Engineer: What surface of the target does this nanobody cover?

Analyst: The target is a RelE/ParE family toxin from a type II toxin-antitoxin system in Pseudomonadota. The binder covers a helix, the following loop and part of a nearby strand. Structures and binding changes alike are computed by a prediction model, not measured.

Engineer: Here are the sequences, numbered sequentially along each chain.

Target: MTTAKVIFGPEVDAAMVRLIDFVSVDEIPDVVHFLEQVQTRLVKALATFPQSGAPFQGDVRMFAVSGYTFLYEYHAPTNEVHILSMIAPGQDWR

Starting nanobody: QVQLQESGGGLVQAGGSLRLSCAASGYTFSIKIMGWYRQAPGKEREFVAAIFDDGSTNYADSVKGRFTISRDNAKNTVYLQMNSLKPEDTAVYYCAAVLDDPSDEDYWGQGTQVTVSS

Predicted complex (target, then binder):
């Protein structure tokens, strides 16, 4: 089956680092594991259904996983999903 | 082993209706997304509709207002009600599913033919 390539932008990496900054050293391994599971679910969903996210603005779509909102674009000619940002629950998504 | 079985395809006159079904079996993880793609001869596979486990839906622009996707969570079956069919809707319709599991596997049915005659 031809699935889309999912590509994470640098703002997503930065957002994950910011989330880890709110946890104690003892909790970091569990939070990292949780974020890896969220990432895996996101990749799996959008690789198979890149057009399934809700329209947001222009070509940008939204997809929610475990309470986190991901903004992304789907580039049909290259069959690529570009994850632009990650918004945690209750986070200001600027 | 997860299996998806489509049914409900066939030959129909333009303006008519068909209801496709896709039943999932053999899964050990919950199904997060189910949906439909279609492929006409000589064309690339195109997204038709998807439904999430929370009931939210998304549609391709070409089918909005004519097609309705729905899901019976108790049976893990998705339906595609296709109304006001056009010859352009002629294609093999494929069911696909994404499970809430740690693997990178996606799951596809074998397809069901829909033919809309003028």
């Amino acid at each position: 089956m031809t699935t889309a390539k999912v590509i994470f932008g640098p703002e997503v990496d930065a957002a994950m680092v910011r989330l880890i900054d709110f946890v104690s050293v003892d909790e970091i391994p569990d939070v990292v594991h949780f974020l890896e599971q969220v990432q895996t679910r996101l990749v799996k969903a959008l690789a198979t259904f890149p057009q399934s996210g809700a329209p947001f603005q222009g070509d940008v779509r939204m997809f929610a996983v475990s309470g986190y909102t991901f903004l992304y674009e789907y580039h049909a000619p290259t069959n690529e999903v570009h994850i632009l940002s990650m918004i945690a629950p209750g986070q200001d998504w600027r | 082993q997860v299996q998806l079985q489509e049914s409900g395809g066939g030959l129909v006159q333009a303006g008519g209706s068909l209801r496709l079904s896709c039943a999932a079996s053999g899964y050990t993880f919950s199904i997060k997304i189910m949906g439909w793609y279609r492929q006409a001869p000589g064309k690339e596979r195109e997204f038709v509709a998807a439904i999430f486990d929370d009931g939210s839906t998304n549609y391709a622009d070409s089918v909005k207002g004519r097609f309705t996707i729905s899901r019976d969570n108790a049976k893990n079956t998705v339906y595609l009600q296709m109304n006001s069919l056009k010859p352009e809707d002629t294609a093999v319709y494929y069911c696909a599913a994404v499970l809430d599991d740690p693997s990178d596997e996606d799951y596809w049915g074998q397809g069901t033919q829909v033919t809309v005659s003028s």

Swaps always name binder residues. What does D104→I do in CDR3?

Analyst: D104 has no steady target contact, yet predicted affinity decreases. The variant has no reliable pose, and the contacts don't explain the loss.

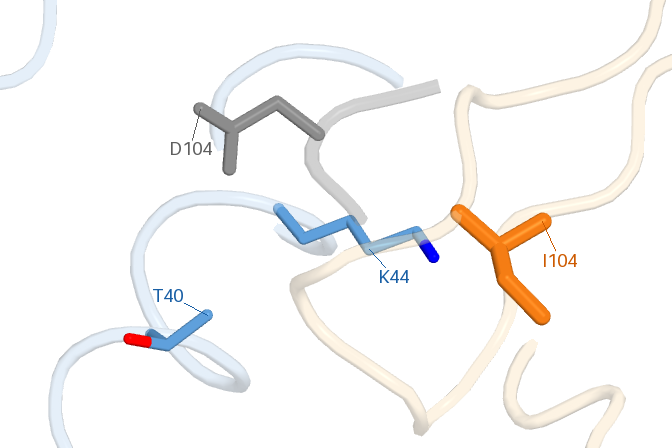
D104→I overlaid on the earlier pose near target T40 and K44, with the old side chain gray, the new orange and target residues blue. Only one of the repeated predictions is pictured each time, with dashes for its possible hydrogen bonds; the text goes by what most predictions agree on, which may be fewer bonds.

Engineer: And S103→N next door?

Analyst: The backbone of S103 hydrogen-bonds to target K44. The modelled interface deteriorates, and the binder's placement becomes uncertain. Since that bond uses the backbone, the effect may come through loop shape.

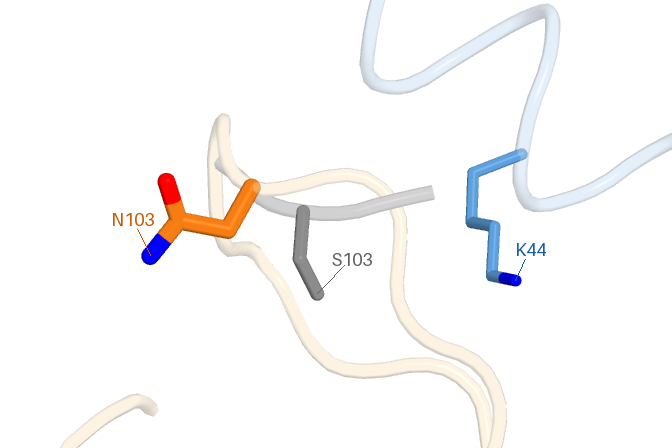
S103→N beside target K44.

Engineer: How about A50→G/D100→H?

Analyst: A50 grazes target F49 and S52, while D100 forms a salt bridge with target R41. Predicted binding is reduced, with no dependable pose. Losing the negative charge could matter, but so could glycine's flexibility.

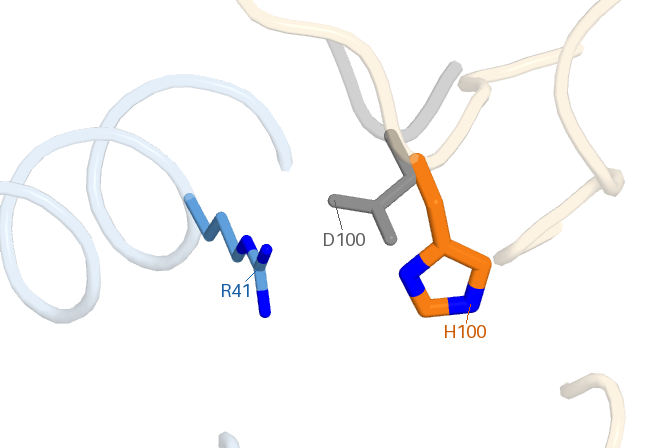
D100→H beside target R41.

Engineer: What about F52→L in CDR2?

Analyst: F52 packs against target S52 and F63. The modelled interaction gets stronger, making this the baseline. L52 keeps the F63 contact, and binder A50 now rests against target F49. The smaller hydrophobic side chain may let the surfaces settle closer.

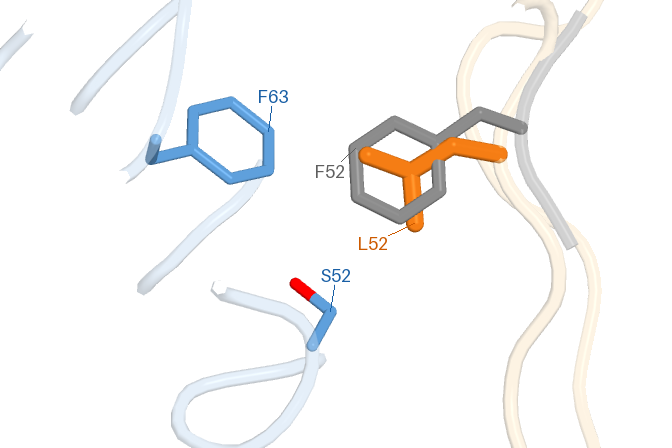
F52→L with target S52 and F63.

Engineer: What happens with K32→R/I33→H/N58→H/D100→E?

Analyst: K32 touches target F63 and hydrogen-bonds to the A64 backbone. I33 packs against target A45, F49 and F63, N58 bonds to the target's S52 backbone, and D100 pairs with target R41. Predicted affinity decreases sharply, and no clear pose emerges. A polar histidine at 33 may suit that hydrophobic patch poorly, though no swap is isolated.

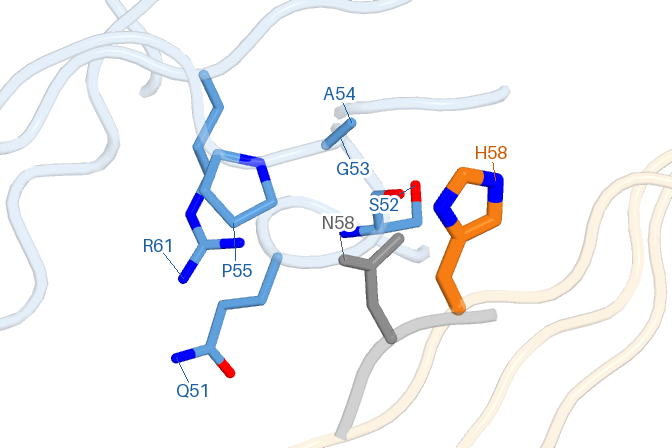
N58→H near target Q51, S52 and G53.

Engineer: And A50→F alone?

Analyst: A50 sits against target F49. The modelled interaction gets weaker. F50 reaches target F49, Q51 and S52, but binder F47 loses target Q51 and binder N58 loses target S52. The ring probably crowds out its neighbours.

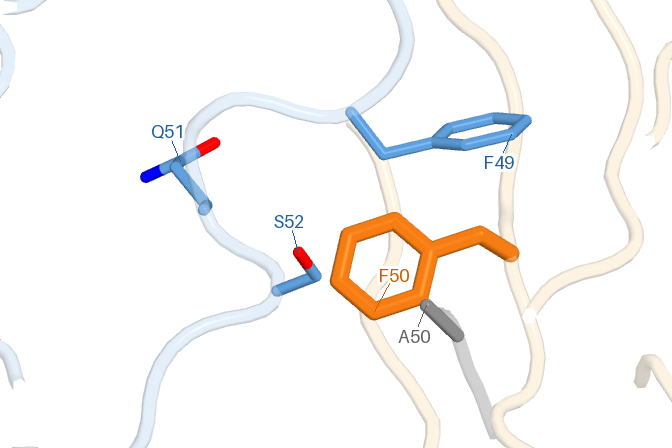
A50→F with target F49, Q51 and S52.

Engineer: How does N58→L/E105→P fare?

Analyst: N58 packs against target S52 and bonds to its backbone, while E105 skims target K44. The modelled interface deteriorates badly, leaving no trustworthy pose. Leucine's side chain cannot hydrogen-bond and proline constrains CDR3, so either could be responsible.

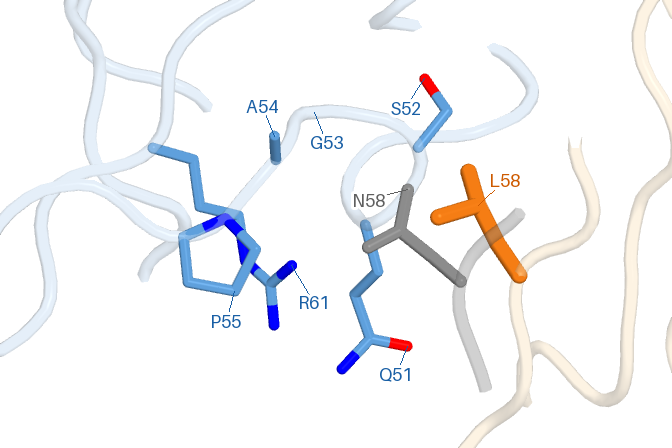
N58→L near target Q51, S52 and G53.

Engineer: What about V98→A/S103→T?

Analyst: V98 packs against target K44, T48 and F49, and S103 has its backbone bond to K44. Predicted binding is greatly reduced. A98 keeps only K44, T103 has no steady contact, and the binder shifts, pulling its K32 and I33 off target F63. Alanine may be too small to anchor CDR3, though threonine could contribute.

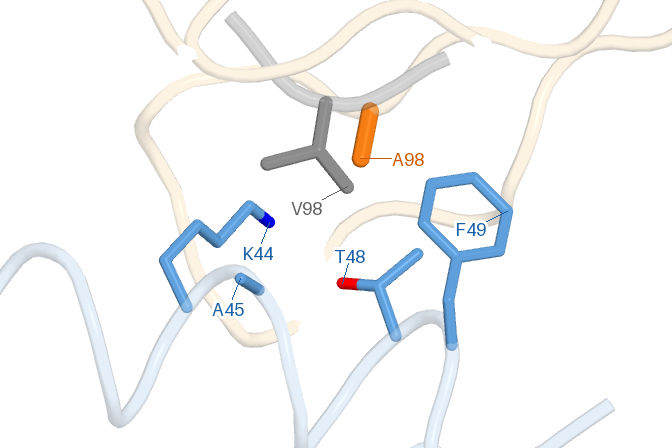
V98→A with target K44, A45, T48 and F49.

Engineer: And N58→T?

Analyst: N58 still contacts target S52, including the backbone bond. Predicted affinity increases, and the swap joins the baseline. T58 packs against S52 and bonds to the backbone of target Q51 instead. A short polar side chain seems to fit this loop well.

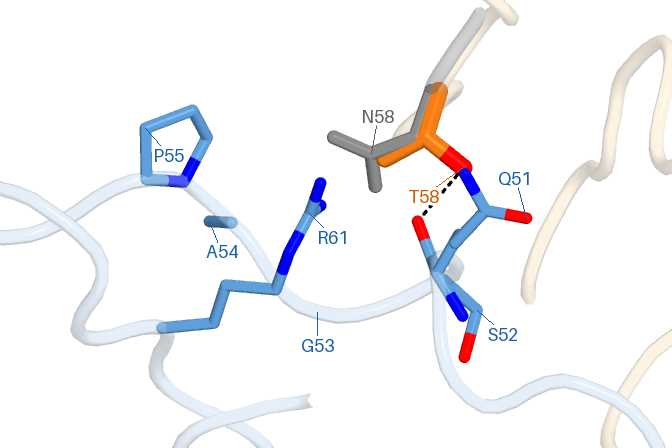
N58→T near target Q51, S52 and G53.

Engineer: What does M34→E do in CDR1?

Analyst: M34 only brushes target F49. Predicted binding is essentially unchanged, so the baseline keeps methionine. E34 is just as marginal a contact, probably because this side chain points away from the interface.

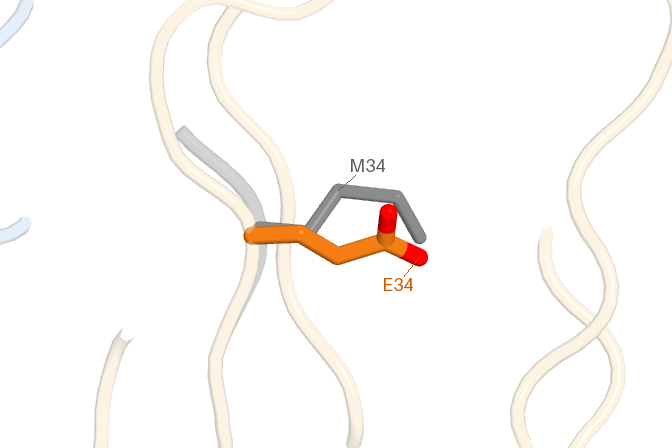
M34→E, with no target residue close enough to draw.

Engineer: How about S103→M/D104→P?

Analyst: S103 bonds to target K44 through its backbone, and D104 now grazes that lysine. The modelled interface improves, and both swaps enter the baseline. M103 keeps the bond, P104 packs against target T40, and binder P102 gains target Q37 and R41, although binder F47 and W108 lose contacts. Proline may shape the loop against the helix, but the credit belongs to the pair.

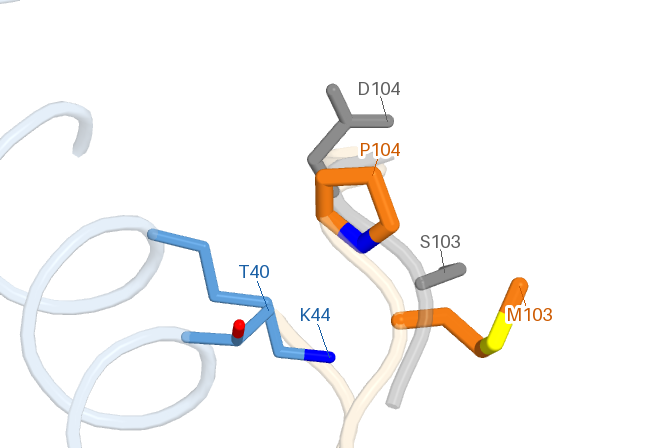
S103→M/D104→P with target T40 and K44.

Engineer: And P102→E/D106→T?

Analyst: P102 lies against target Q37 and R41, while D106 packs against and hydrogen-bonds to target T48. Predicted affinity decreases. T106 preserves the T48 contacts, but E102 keeps only Q37, and binder L99 and D101 lose their bonds to target K44, including D101's salt bridge. The loop may be rearranging unfavorably.

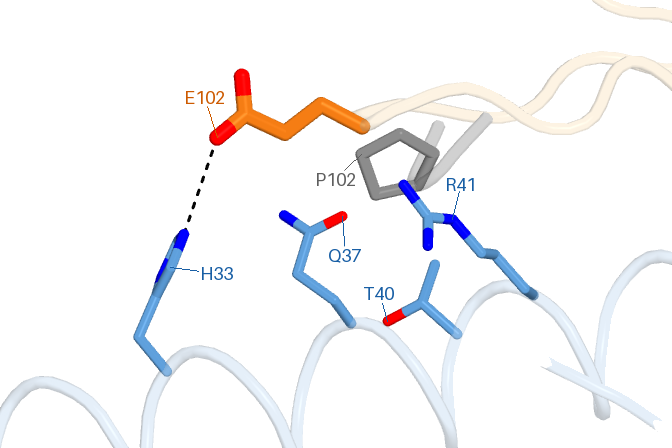
P102→E near target Q37, T40 and R41.

Engineer: What about K32→I?

Analyst: K32 touches target F63 and bonds to the A64 backbone. The modelled interaction stays about the same, so the baseline stands. I32 packs against target R41 instead, while binder I33 loses F63 and binder F47 regains target F49. The gains and losses appear to cancel.

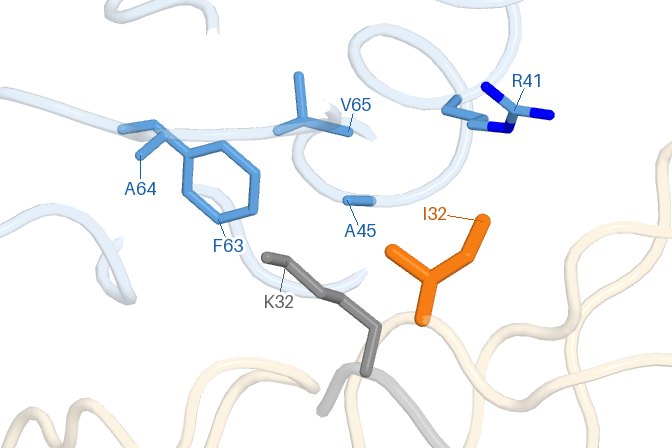
K32→I with target R41, F63 and A64.

Engineer: What comes of I33→V/V98→E/D100→S/P104→Y?

Analyst: On the target, I33 covers A45, F49 and F63, V98 covers K44, A45, T48 and F49, D100 pairs with R41, and P104 meets T40. The modelled interaction gets much weaker, with no credible pose. Burying a charge at 98 and removing the salt bridge are plausible causes, but cannot be separated from the other swaps.

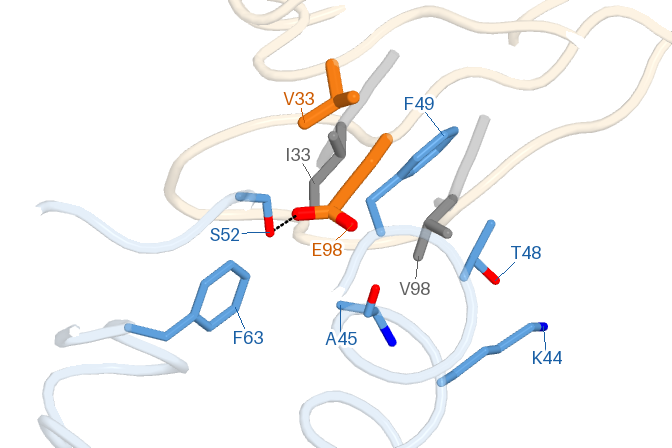
V98→E and I33→V near target K44, A45, T48, F49 and F63.

Engineer: And G35→L/P102→S?

Analyst: G35 lies just within reach of target F49, and P102 rests on target Q37 and R41. Predicted binding is heavily reduced, and the pose is unresolved. Leucine may crowd F49, or serine may loosen the loop.

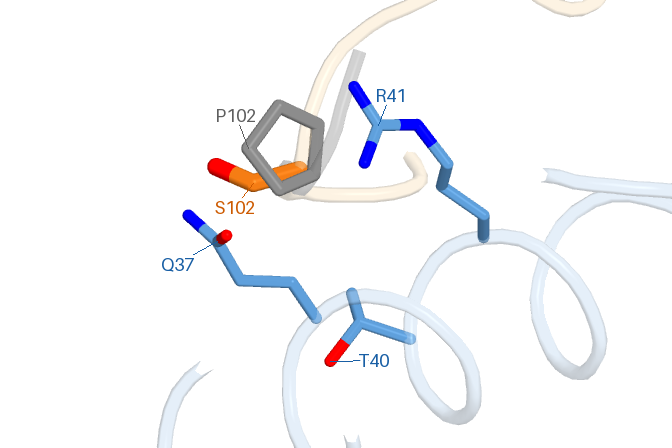
P102→S overlaid on the earlier pose near target Q37, T40 and R41.

Engineer: How does V98→D/D101→L do?

Analyst: V98 sits among target K44, A45, T48 and F49, while D101 has a salt bridge and a backbone bond to K44. Predicted affinity decreases steeply. D98 forms its own bridge to K44 but loses T48, L101 hardly reaches K44, and binder P102 and M103 lose their target contacts. A salt bridge may not repay the cost of placing a charge beside F49, though L101 could share the blame.

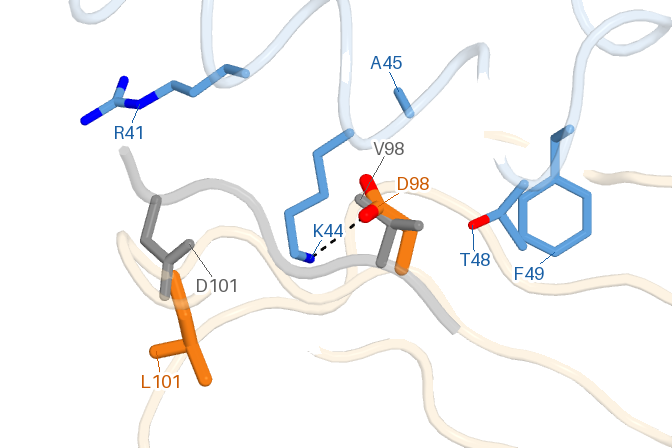
V98→D/D101→L near target R41, K44, T48 and F49.

Engineer: What about K32→I/M34→E/L99→I/M103→A?

Analyst: K32 contacts target F63 and A64, M34 grazes target F49, and L99 and M103 both bond to target K44 through their backbones. The modelled interface improves, and all four swaps are kept. I32 packs against target R41, E34 remains marginal, and I99 and A103 have no steady contact. Binder R45 gains target M1, F47 regains target F49, and T58 switches its bond to target S52. Binder D101 releases K44, which now pairs with binder D106. The first two swaps were each neutral alone, so the gain may come from the CDR3 swaps or from the combination.

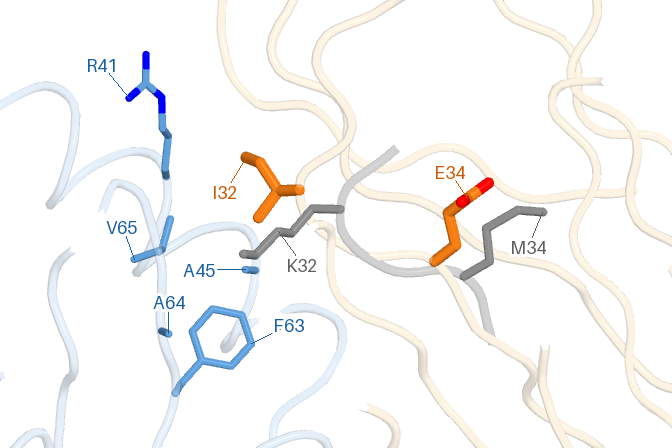
K32→I and M34→E near target R41, F63 and A64.

Engineer: Which design is best overall?

Analyst: That last variant. It carries K32→I/M34→E/F52→L/N58→T/L99→I/S103→A/D104→P, and its predicted binding is greatly improved over the start, with a confidently modelled interface.

Final nanobody: QVQLQESGGGLVQAGGSLRLSCAASGYTFSIIIEGWYRQAPGKEREFVAAILDDGSTTYADSVKGRFTISRDNAKNTVYLQMNSLKPEDTAVYYCAAVIDDPAPEDYWGQGTQVTVSS

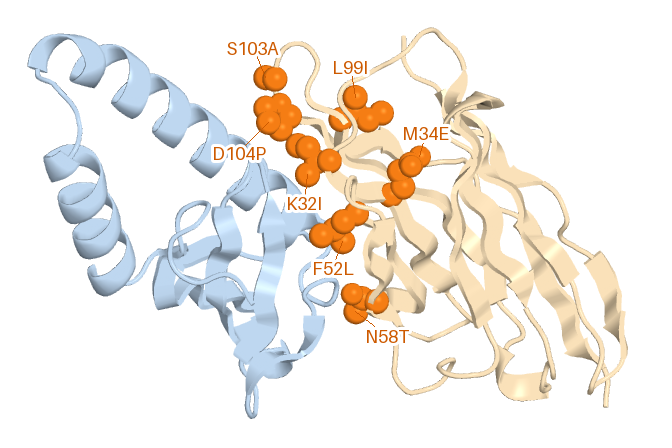
The final complex, with the target pale blue, the binder pale orange and side chains that differ from the start as orange spheres.

Engineer: So what does this target want from a binder?

Analyst: The predictions favor hydrophobic cover for target F49 and F63, supplied by binder I33, Y37, F47, L52, A96 and V98, with Y37 also bonding to the target's T48 backbone. They favor a short polar threonine at binder 58 to bond to the target's loop. Along the helix, binder D100 and D106 offer negative charges to target R41 and K44, and prolines at 102 and 104 appear to help shape CDR3. Binder 32 and 34 are more tolerant.

The predictions argue against bulk at binder 50. Less certainly, because those swaps came in combinations, they also disfavor shrinking or charging V98, enlarging G35, and replacing D100 or P102.